Reading the interface of a minibinder for an Enterococcus PTS EIIA protein

The binder covers a patch of helices and loops on its target, a PTS EIIA type-2 domain-containing protein from Enterococcus. Nonpolar side chains lie there among acidic and basic ones, and the 80-residue minibinder meets them mainly with its third helix. Every structure and binding effect described here is computed, not measured.

Target sequence: MDIGQLIDERFILFDEQIRTKEELFTQASVLFESSGVISNIKKYKNDLFRREKQTSTGIEDHFGIPHAKSKAVLRPAIAFVKSSPITDYQAIDGTAVTYSFVIAVPEKSTDDHLIILSNLARLLMHEGFRNAVKKAEDASDIINNIQSNQSEKREPV

Starting binder: MELSVEEIERRMLEAFRRLLRRLGFRPIGRDAIIREFEREFREVVGDPSESTLKNARIFFKALWIGFTSREEIERELANQ

Predicted complex (target, then binder):
Amino acid sequence: MDIGQLIDERFILFDEQIRTKEELFTQASVLFESSGVISNIKKYKNDLFRREKQTSTGIEDHFGIPHAKSKAVLRPAIAFVKSSPITDYQAIDGTAVTYSFVIAVPEKSTDDHLIILSNLARLLMHEGFRNAVKKAEDASDIINNIQSNQSEKREPV
Amino acid sequence: MELSVEEIERRMLEAFRRLLRRLGFRPIGRDAIIREFEREFREVVGDPSESTLKNARIFFKALWIGFTSREEIERELANQ
Repeated sequence: MDIGQLIDERFILFDEQIRTKEELFTQASVLFESSGVISNIKKYKNDLFRREKQTSTGIEDHFGIPHAKSKAVLRPAIAFVKSSPITDYQAIDGTAVTYSFVIAVPEKSTDDHLIILSNLARLLMHEGFRNAVKKAEDASDIINNIQSNQSEKREPV
Repeated sequence: MELSVEEIERRMLEAFRRLLRRLGFRPIGRDAIIREFEREFREVVGDPSESTLKNARIFFKALWIGFTSREEIERELANQ
């Protein structure tokens, strides 16, 4: 299950007006509902907040992976949101999350959660990928960066 | 000696699995769990560069943050 199969232009948002976790989770939920990924905005958003109360889903370097298992999720998908720095959403290194990969996974998904997370972690571990995301100006930049990094599954020559 | 990207990724996952087997989902604090991961990673890679260590920490953080409960951790350990 490649990350490129879970994200498309409809799930990519550049919006500097997003400045809080509430706004981020609301906008991501709206994108997913309008595309038939989730059945209920309120339920999915509440599940995101419930997960966030356990521990922050901010990773490092302004990146976050907000996610939750939710009965409202009908199929797996990933949204990308570039926002303003969100001061109530801190990564482990203290940076304010600005680049979010929002993950929707059905509650009864078998191995999809671990597979999606492993593949996304693999992309995020590369500084070149993180820098390309930071420089991206539109949805096609994000999609192209993901596709090019996933096509390098083979050993270097 | 430089490892391929695929080999480094494989060893990062191995370090993560070794950590889960040893510590599980203990509440030992975020800084402590990151240090324990780095210790496991050094054992499976040897003498990694500082750049490789930074990338490994980000990989670990993404995986560890992604788990939502002890039940998920325990299921992963049982599959070993």

Each candidate is made from, and compared with, the best design so far, called the parent.

Q: Binder Arg30, in helix 2, rests against target Ile92. Is R30M better, worse or a tie?

A: Better, by prediction, and it becomes the parent. Met30 keeps the same contact, and an uncharged side chain probably suits this nonpolar neighbour better.

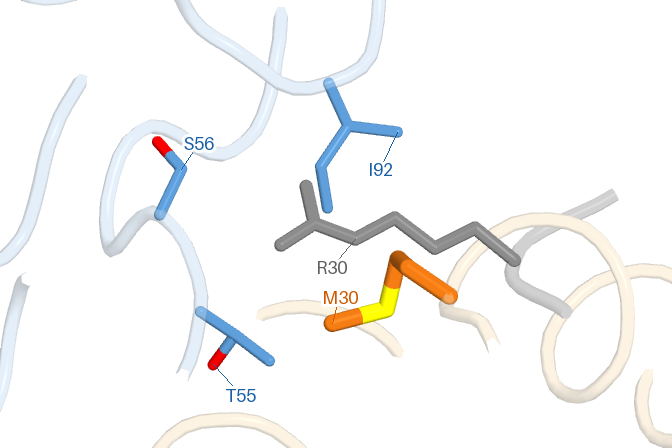
R30M near target Thr55, Ser56 and Ile92, with the old side chain gray, the new one orange and target residues blue. Only one of the repeated predictions is pictured each time, with dashes for its possible hydrogen bonds; a bond that most other predictions lack is treated as absent in the text.

Q: Binder Asp31 in helix 2 grazes target Ile92, and binder Arg75 in helix 4 grazes target Thr110 and Asp111. What's the verdict on D31S with R75A?

A: Neutral. Predicted binding is about the same, and the parent stays. Ser31 has no lasting contact and Ala75 only brushes target Leu114, suggesting that both positions are peripheral here.

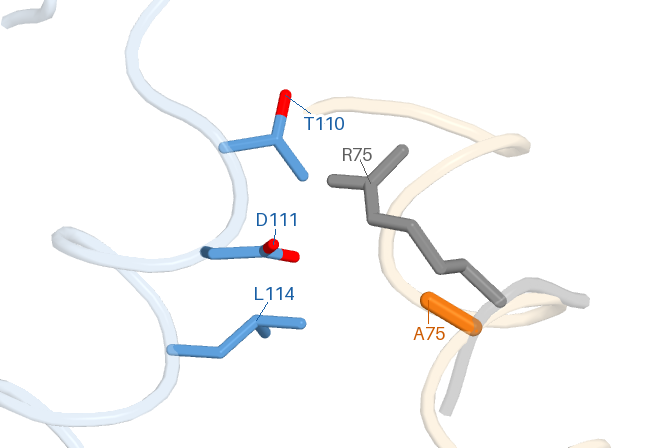
R75A near target Thr110, Asp111 and Leu114.

Q: Binder Ile58 in helix 3 lies against target Glu60, Leu124 and Arg130, while the binder's loop residue Phe67 meets target Leu114. How does binding shift, if at all, with I58A and F67N?

A: It shifts sharply downward in the prediction, so both are dropped. No reliable bound arrangement emerges. Lost nonpolar packing is a plausible cause, but neither substitution can be singled out.

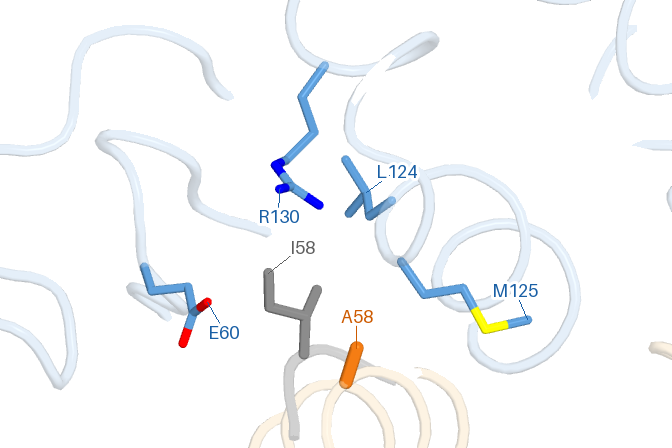
I58A with target Glu60, Leu124, Met125 and Arg130.

Q: Binder Lys61 in helix 3 touches target Ile59 and Ile92 and forms a salt bridge with Glu60. Would you tag K61Y better, worse or tied?

A: Better, as computed, making it the parent. Tyr61 keeps both isoleucine contacts and trades the bridge for a hydrogen bond to the target's Ser56 backbone. A ring with a polar tip seems well matched to nonpolar side chains beside accessible backbone.

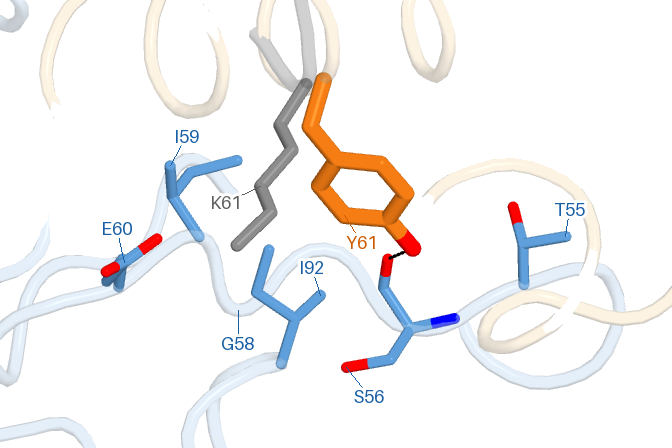
K61Y among target Ser56, Ile59, Glu60 and Ile92.

Q: Binder Ile8 in helix 1 only just reaches target Met125. What's the verdict on I8V?

A: Neutral, with modelled binding essentially unchanged and the parent retained. Val8 settles against that methionine, but the contact apparently adds little.

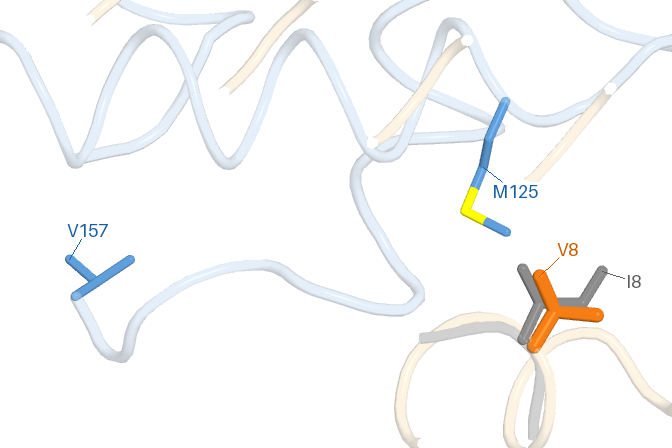
I8V near target Met125 and Val157.

Q: Binder Glu9 in helix 1 forms a salt bridge with target Arg122, and binder Ile58 contacts target Ile59, Glu60, Leu124 and Arg130. Do E9D and I58W together shift binding?

A: Predicted binding falls steeply, and the parent stands. Asp9 keeps the bridge, while Trp58 also reaches target Asp61, Phe63 and Met125 and hydrogen-bonds to Glu60. The binder moves, however, and its Val5, Ile34 and Lys54 lose contacts. The bulky ring may force that movement, though its effect is not isolated.

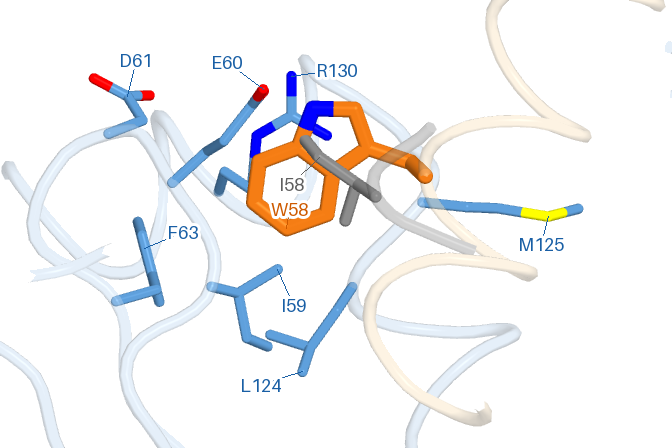
I58W among target Ile59, Glu60, Phe63, Leu124 and Arg130.

Q: Binder Ala62 in helix 3 sits against target Ala121, and binder Glu72 in helix 4 hydrogen-bonds to target His113. Is A62V with E72D better, worse or a tie?

A: Worse, by prediction, and neither is kept. Val62 adds contacts with target Ile59, Ile65 and Leu117, while the shorter Asp72 loses the hydrogen bond. Crowding at 62, lost reach at 72 or both could be responsible.

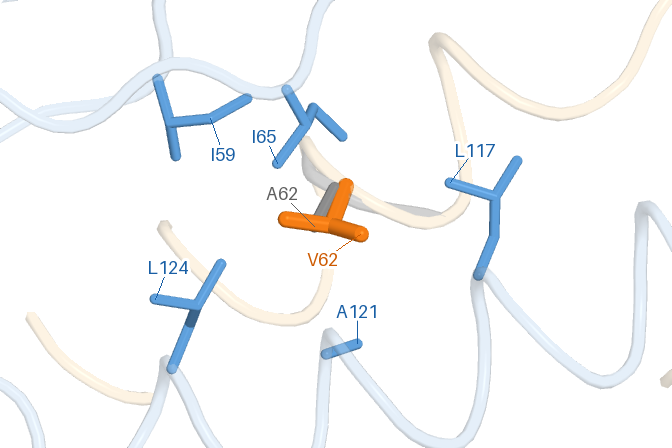
A62V among target Ile59, Ile65, Leu117 and Ala121.

Q: Binder Glu9 pairs with target Arg122, while binder Lys54 in helix 3 touches target Glu60 near the like-charged Arg130. What's the verdict on E9Q with K54R?

A: Unfavourable, with weaker binding expected, so the parent remains. Gln9 gives up the salt bridge and lies against target Met125. Arg54 bridges to target Glu60 and Asp61 but stays near Arg130. Those gains may not repay the lost bridge and the packing lost along binder helix 3.

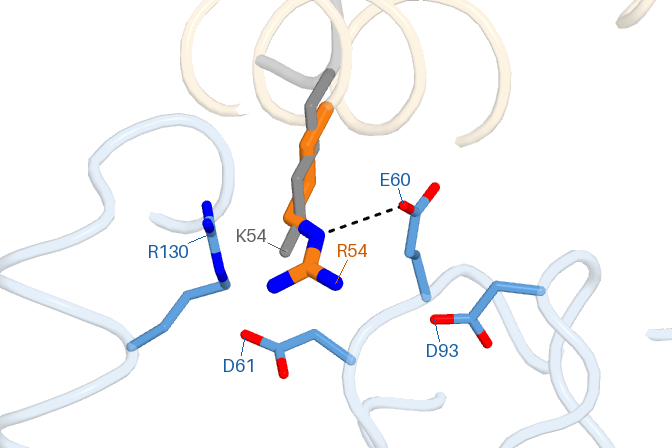
K54R near target Glu60, Asp61, Asp93 and Arg130.

Q: Binder Lys54 lies by target Glu60 and Arg130. Which way, if either, does K54E move binding?

A: Far downward, as modelled, and it is set aside. Glu54 puts negative charge beside target Glu60, and binder Asn55 and Ile58 lose their contacts with target Arg130. Repulsion from the acidic loop is the likely cause.

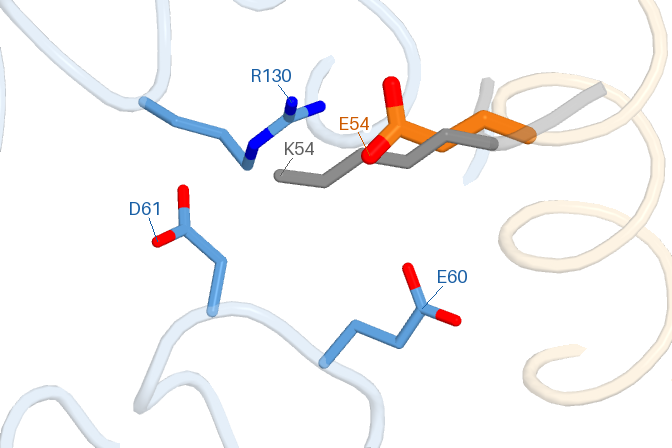
K54E near target Glu60, Asp61 and Arg130.

Q: Binder Ile8 skims target Met125, and binder Asn79 in helix 4 has no consistent target partner. Which tag fits I8T with N79R: better, worse or tie?

A: Better in the prediction, and both carry forward. Thr8 rests on target Met125 and Arg79 forms a salt bridge with target Asp111. Binder Glu76 and Gln80 gain hydrogen bonds to target Ser118 and Arg122, respectively. Since Val8 makes the same methionine contact in a tie, helix 4 may supply the gain, but this pair cannot establish that.

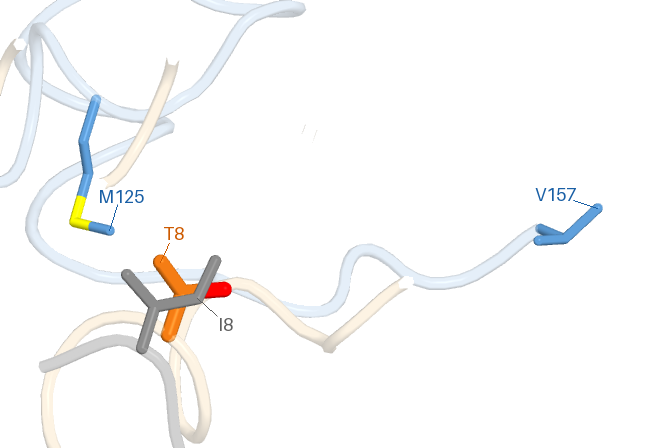
I8T near target Met125 and Val157.

Q: Binder Glu9 touches target Met125 and bridges to Arg122, while the binder's terminal Gln80 hydrogen-bonds to target Ser118 and Arg122. What's the verdict on E9Y with Q80Y?

A: Unfavourable: computed binding weakens, and the parent stays. Both tyrosines make only glancing contact, and binder Arg79 loses its bridge to target Asp111. The rings appear to be poor replacements for the polar links around target Arg122.

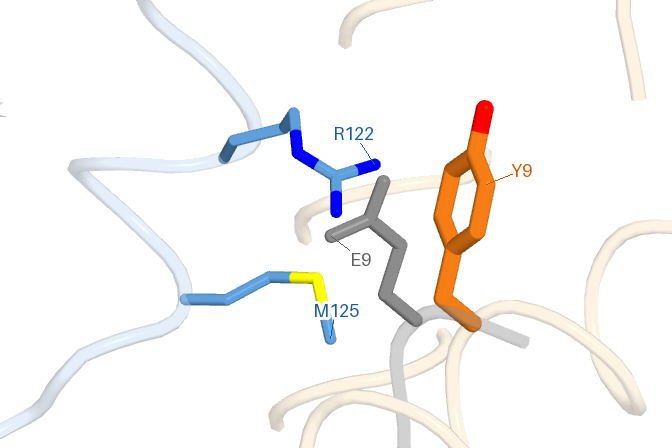
E9Y near target Arg122 and Met125.

Q: Binder Glu9 meets target Arg122 and Met125, and binder Tyr61 meets target Ser56, Ile59 and Ile92. How does binding respond to E9Q with Y61K?

A: It is predicted to drop greatly, so neither is kept. The binder repositions, with Gln9 hydrogen-bonding to target Ser118, Asn119 and Arg122. Lys61 bridges to target Glu60 but lacks the tyrosine's contacts. Undoing the favourable K61Y probably accounts for part of the drop.

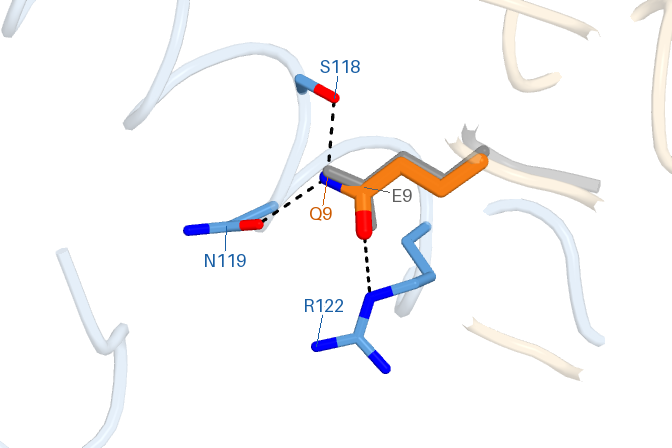
E9Q near target Ser118, Asn119 and Arg122, with the old binder laid onto the new pose.

Q: Binder Lys54 touches target Glu60 and bridges to Asp61, and binder Phe67 leans on target Leu114. Is K54E with F67V better, worse or a tie?

A: Far worse, by prediction, leaving the parent in place. Val67 keeps the leucine contact. Glu54 gains a bridge to target Arg130 but sits near the target's acidic Glu60 and Asp61. Given the result of K54E alone, repulsion again seems likely.

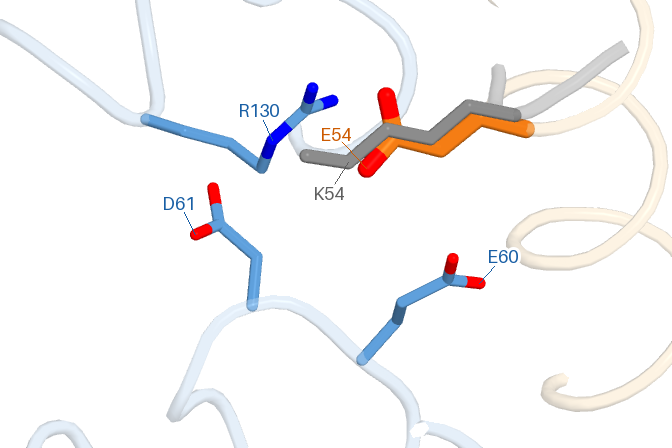
K54E beside target Glu60, Asp61 and Arg130.

Q: Binder Leu13 in helix 1 makes no regular target contact, and binder Phe67 touches target Leu114. What's the verdict on L13R with F67A?

A: Favourable: predicted binding improves, and this candidate becomes the parent. Ala67 still touches target Leu114, now joined by binder Leu63. Yet Arg13 lies near the target's positive Arg122, and binder Arg79 loses its salt bridge. A smaller residue at 67 may let its neighbours settle closer, but the contacts do not clearly explain the gain.

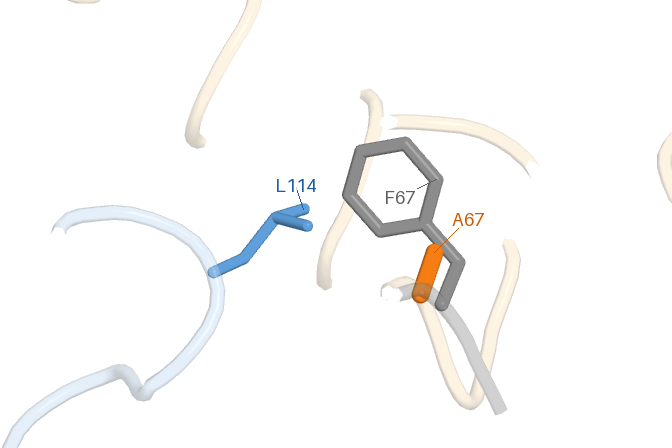
F67A beside target Leu114.

Q: Binder Ile58 nestles against target Glu60, Leu124 and Arg130. Can you tell how binding shifts, if at all, with I58R?

A: It shifts downward in the model, so isoleucine stays. Arg58 touches target Ile59 and bridges to Glu60, but leaves Leu124 and brings positive charge near Arg130. Binder Lys54 also loses its hold on the acidic loop. The site seems to prefer a medium-sized nonpolar side chain.

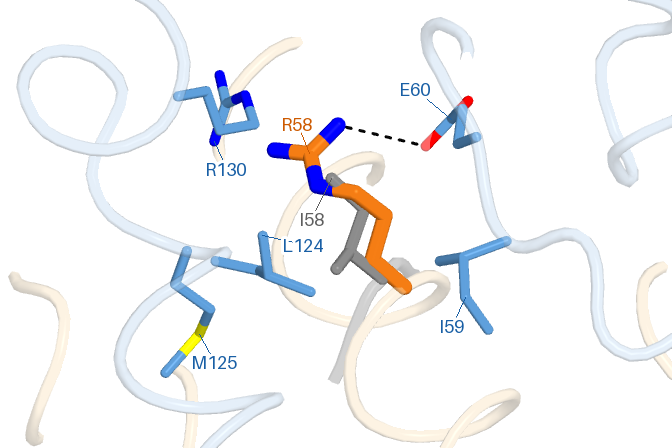
I58R among target Ile59, Glu60, Leu124 and Arg130.

Q: In helix 3, binder Asn55 hydrogen-bonds to target Arg130 and the Met125 backbone, and binder Phe59 covers target Ser118, Ala121 and Met125. Would you tag N55P with F59L better, worse or tied?

A: Better, as computed, and both enter the parent. Pro55 and Leu59 rest on target Met125, binder Met30 reaches target Ala91, and binder Ile65 regains a backbone hydrogen bond with target His67. The asparagine's hydrogen bonds are gone, so the reason is unclear, though the helix may seat more comfortably.

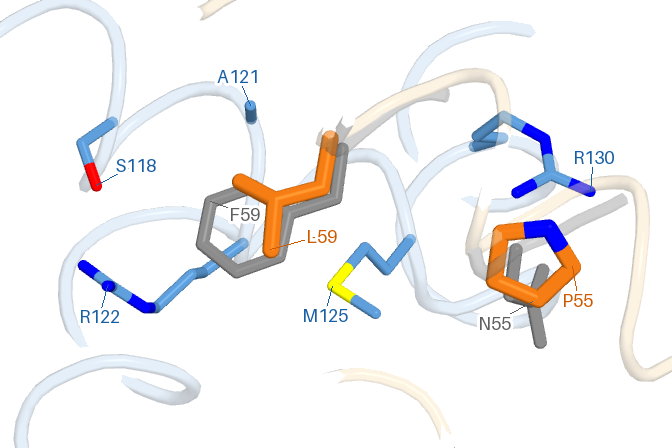
F59L and N55P near target Ser118, Ala121, Met125 and Arg130.

Q: Binder Tyr61 contacts target Ser56, Ile59 and Ile92, and binder Leu63 in helix 3 contacts target Leu114 and Ser118. What's the verdict on Y61R with L63D?

A: Strongly unfavourable, with much weaker predicted binding, so both are dropped. Arg61 keeps the tyrosine's partners and adds a hydrogen bond to the target's Gly58 backbone. Asp63 hydrogen-bonds to target Ser118 but leaves Leu114. Putting charge into nonpolar packing is probably costly, at either position or both.

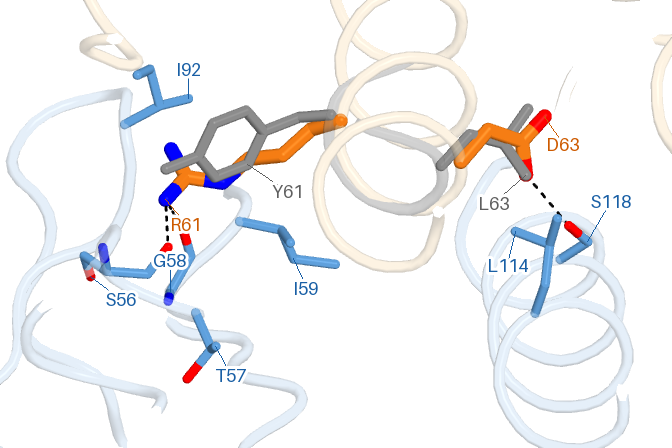
Y61R and L63D near target Ser56, Gly58, Ile92, Leu114 and Ser118.

Q: Binder Val5 in helix 1 touches target Met125 and His126, and binder Lys54 touches target Glu60 near Arg130. Does binding shift with V5H and K54R?

A: Not appreciably, by prediction, and the parent stays. His5 adds a hydrogen bond to target His126, and Arg54 bridges to target Glu60 and Asp93. Losses elsewhere, including binder Glu76's bridge to target Arg122, may cancel these gains.

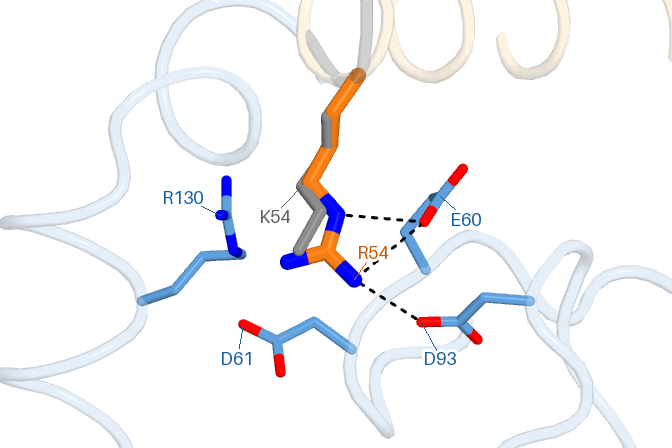
K54R beside target Glu60, Asp61, Asp93 and Arg130.

The best design overall carries I8T, L13R, R30M, N55P, F59L, K61Y, F67A and N79R. It is predicted to bind far better than the start, with a confidently modelled interface.

Final binder: MELSVEETERRMREAFRRLLRRLGFRPIGMDAIIREFEREFREVVGDPSESTLKPARILFYALWIGATSREEIERELARQ

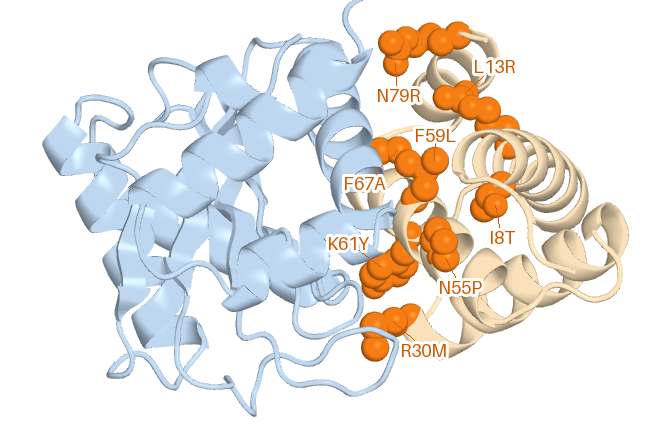
The final complex, with the target pale blue, the binder pale orange and side chains that differ from the start as orange spheres.

The predictions favour a mostly nonpolar face on binder helix 3. Isoleucine suits position 58, against target Ile59 and Leu124, and tyrosine suits 61, where it spans target Ile59 and Ile92 and reaches the Ser56 backbone. Methionine at binder position 30 also covers target Ile92. Binder Pro55 and Leu59 meet target Met125, and binder Leu63 and Ala67 meet target Leu114, although support for these comes from paired substitutions. Binder Ile65 and Gly66, never varied, supply backbone hydrogen bonds.

Around that face, the predictions favour a positive side chain at binder position 54, beside the target's acidic loop. More tentatively, they favour glutamate at binder positions 9 and 72, facing target Arg122 and His113, respectively.

The clearest things to avoid in the binder are glutamate at 54 and arginine at 58. Candidates with alanine or tryptophan at 58, valine at 62, aspartate at 63 or a positive residue replacing Tyr61 also fare worse, though each carries another substitution. Added contacts alone do not ensure better predicted binding: size and charge have to suit the surrounding target surface.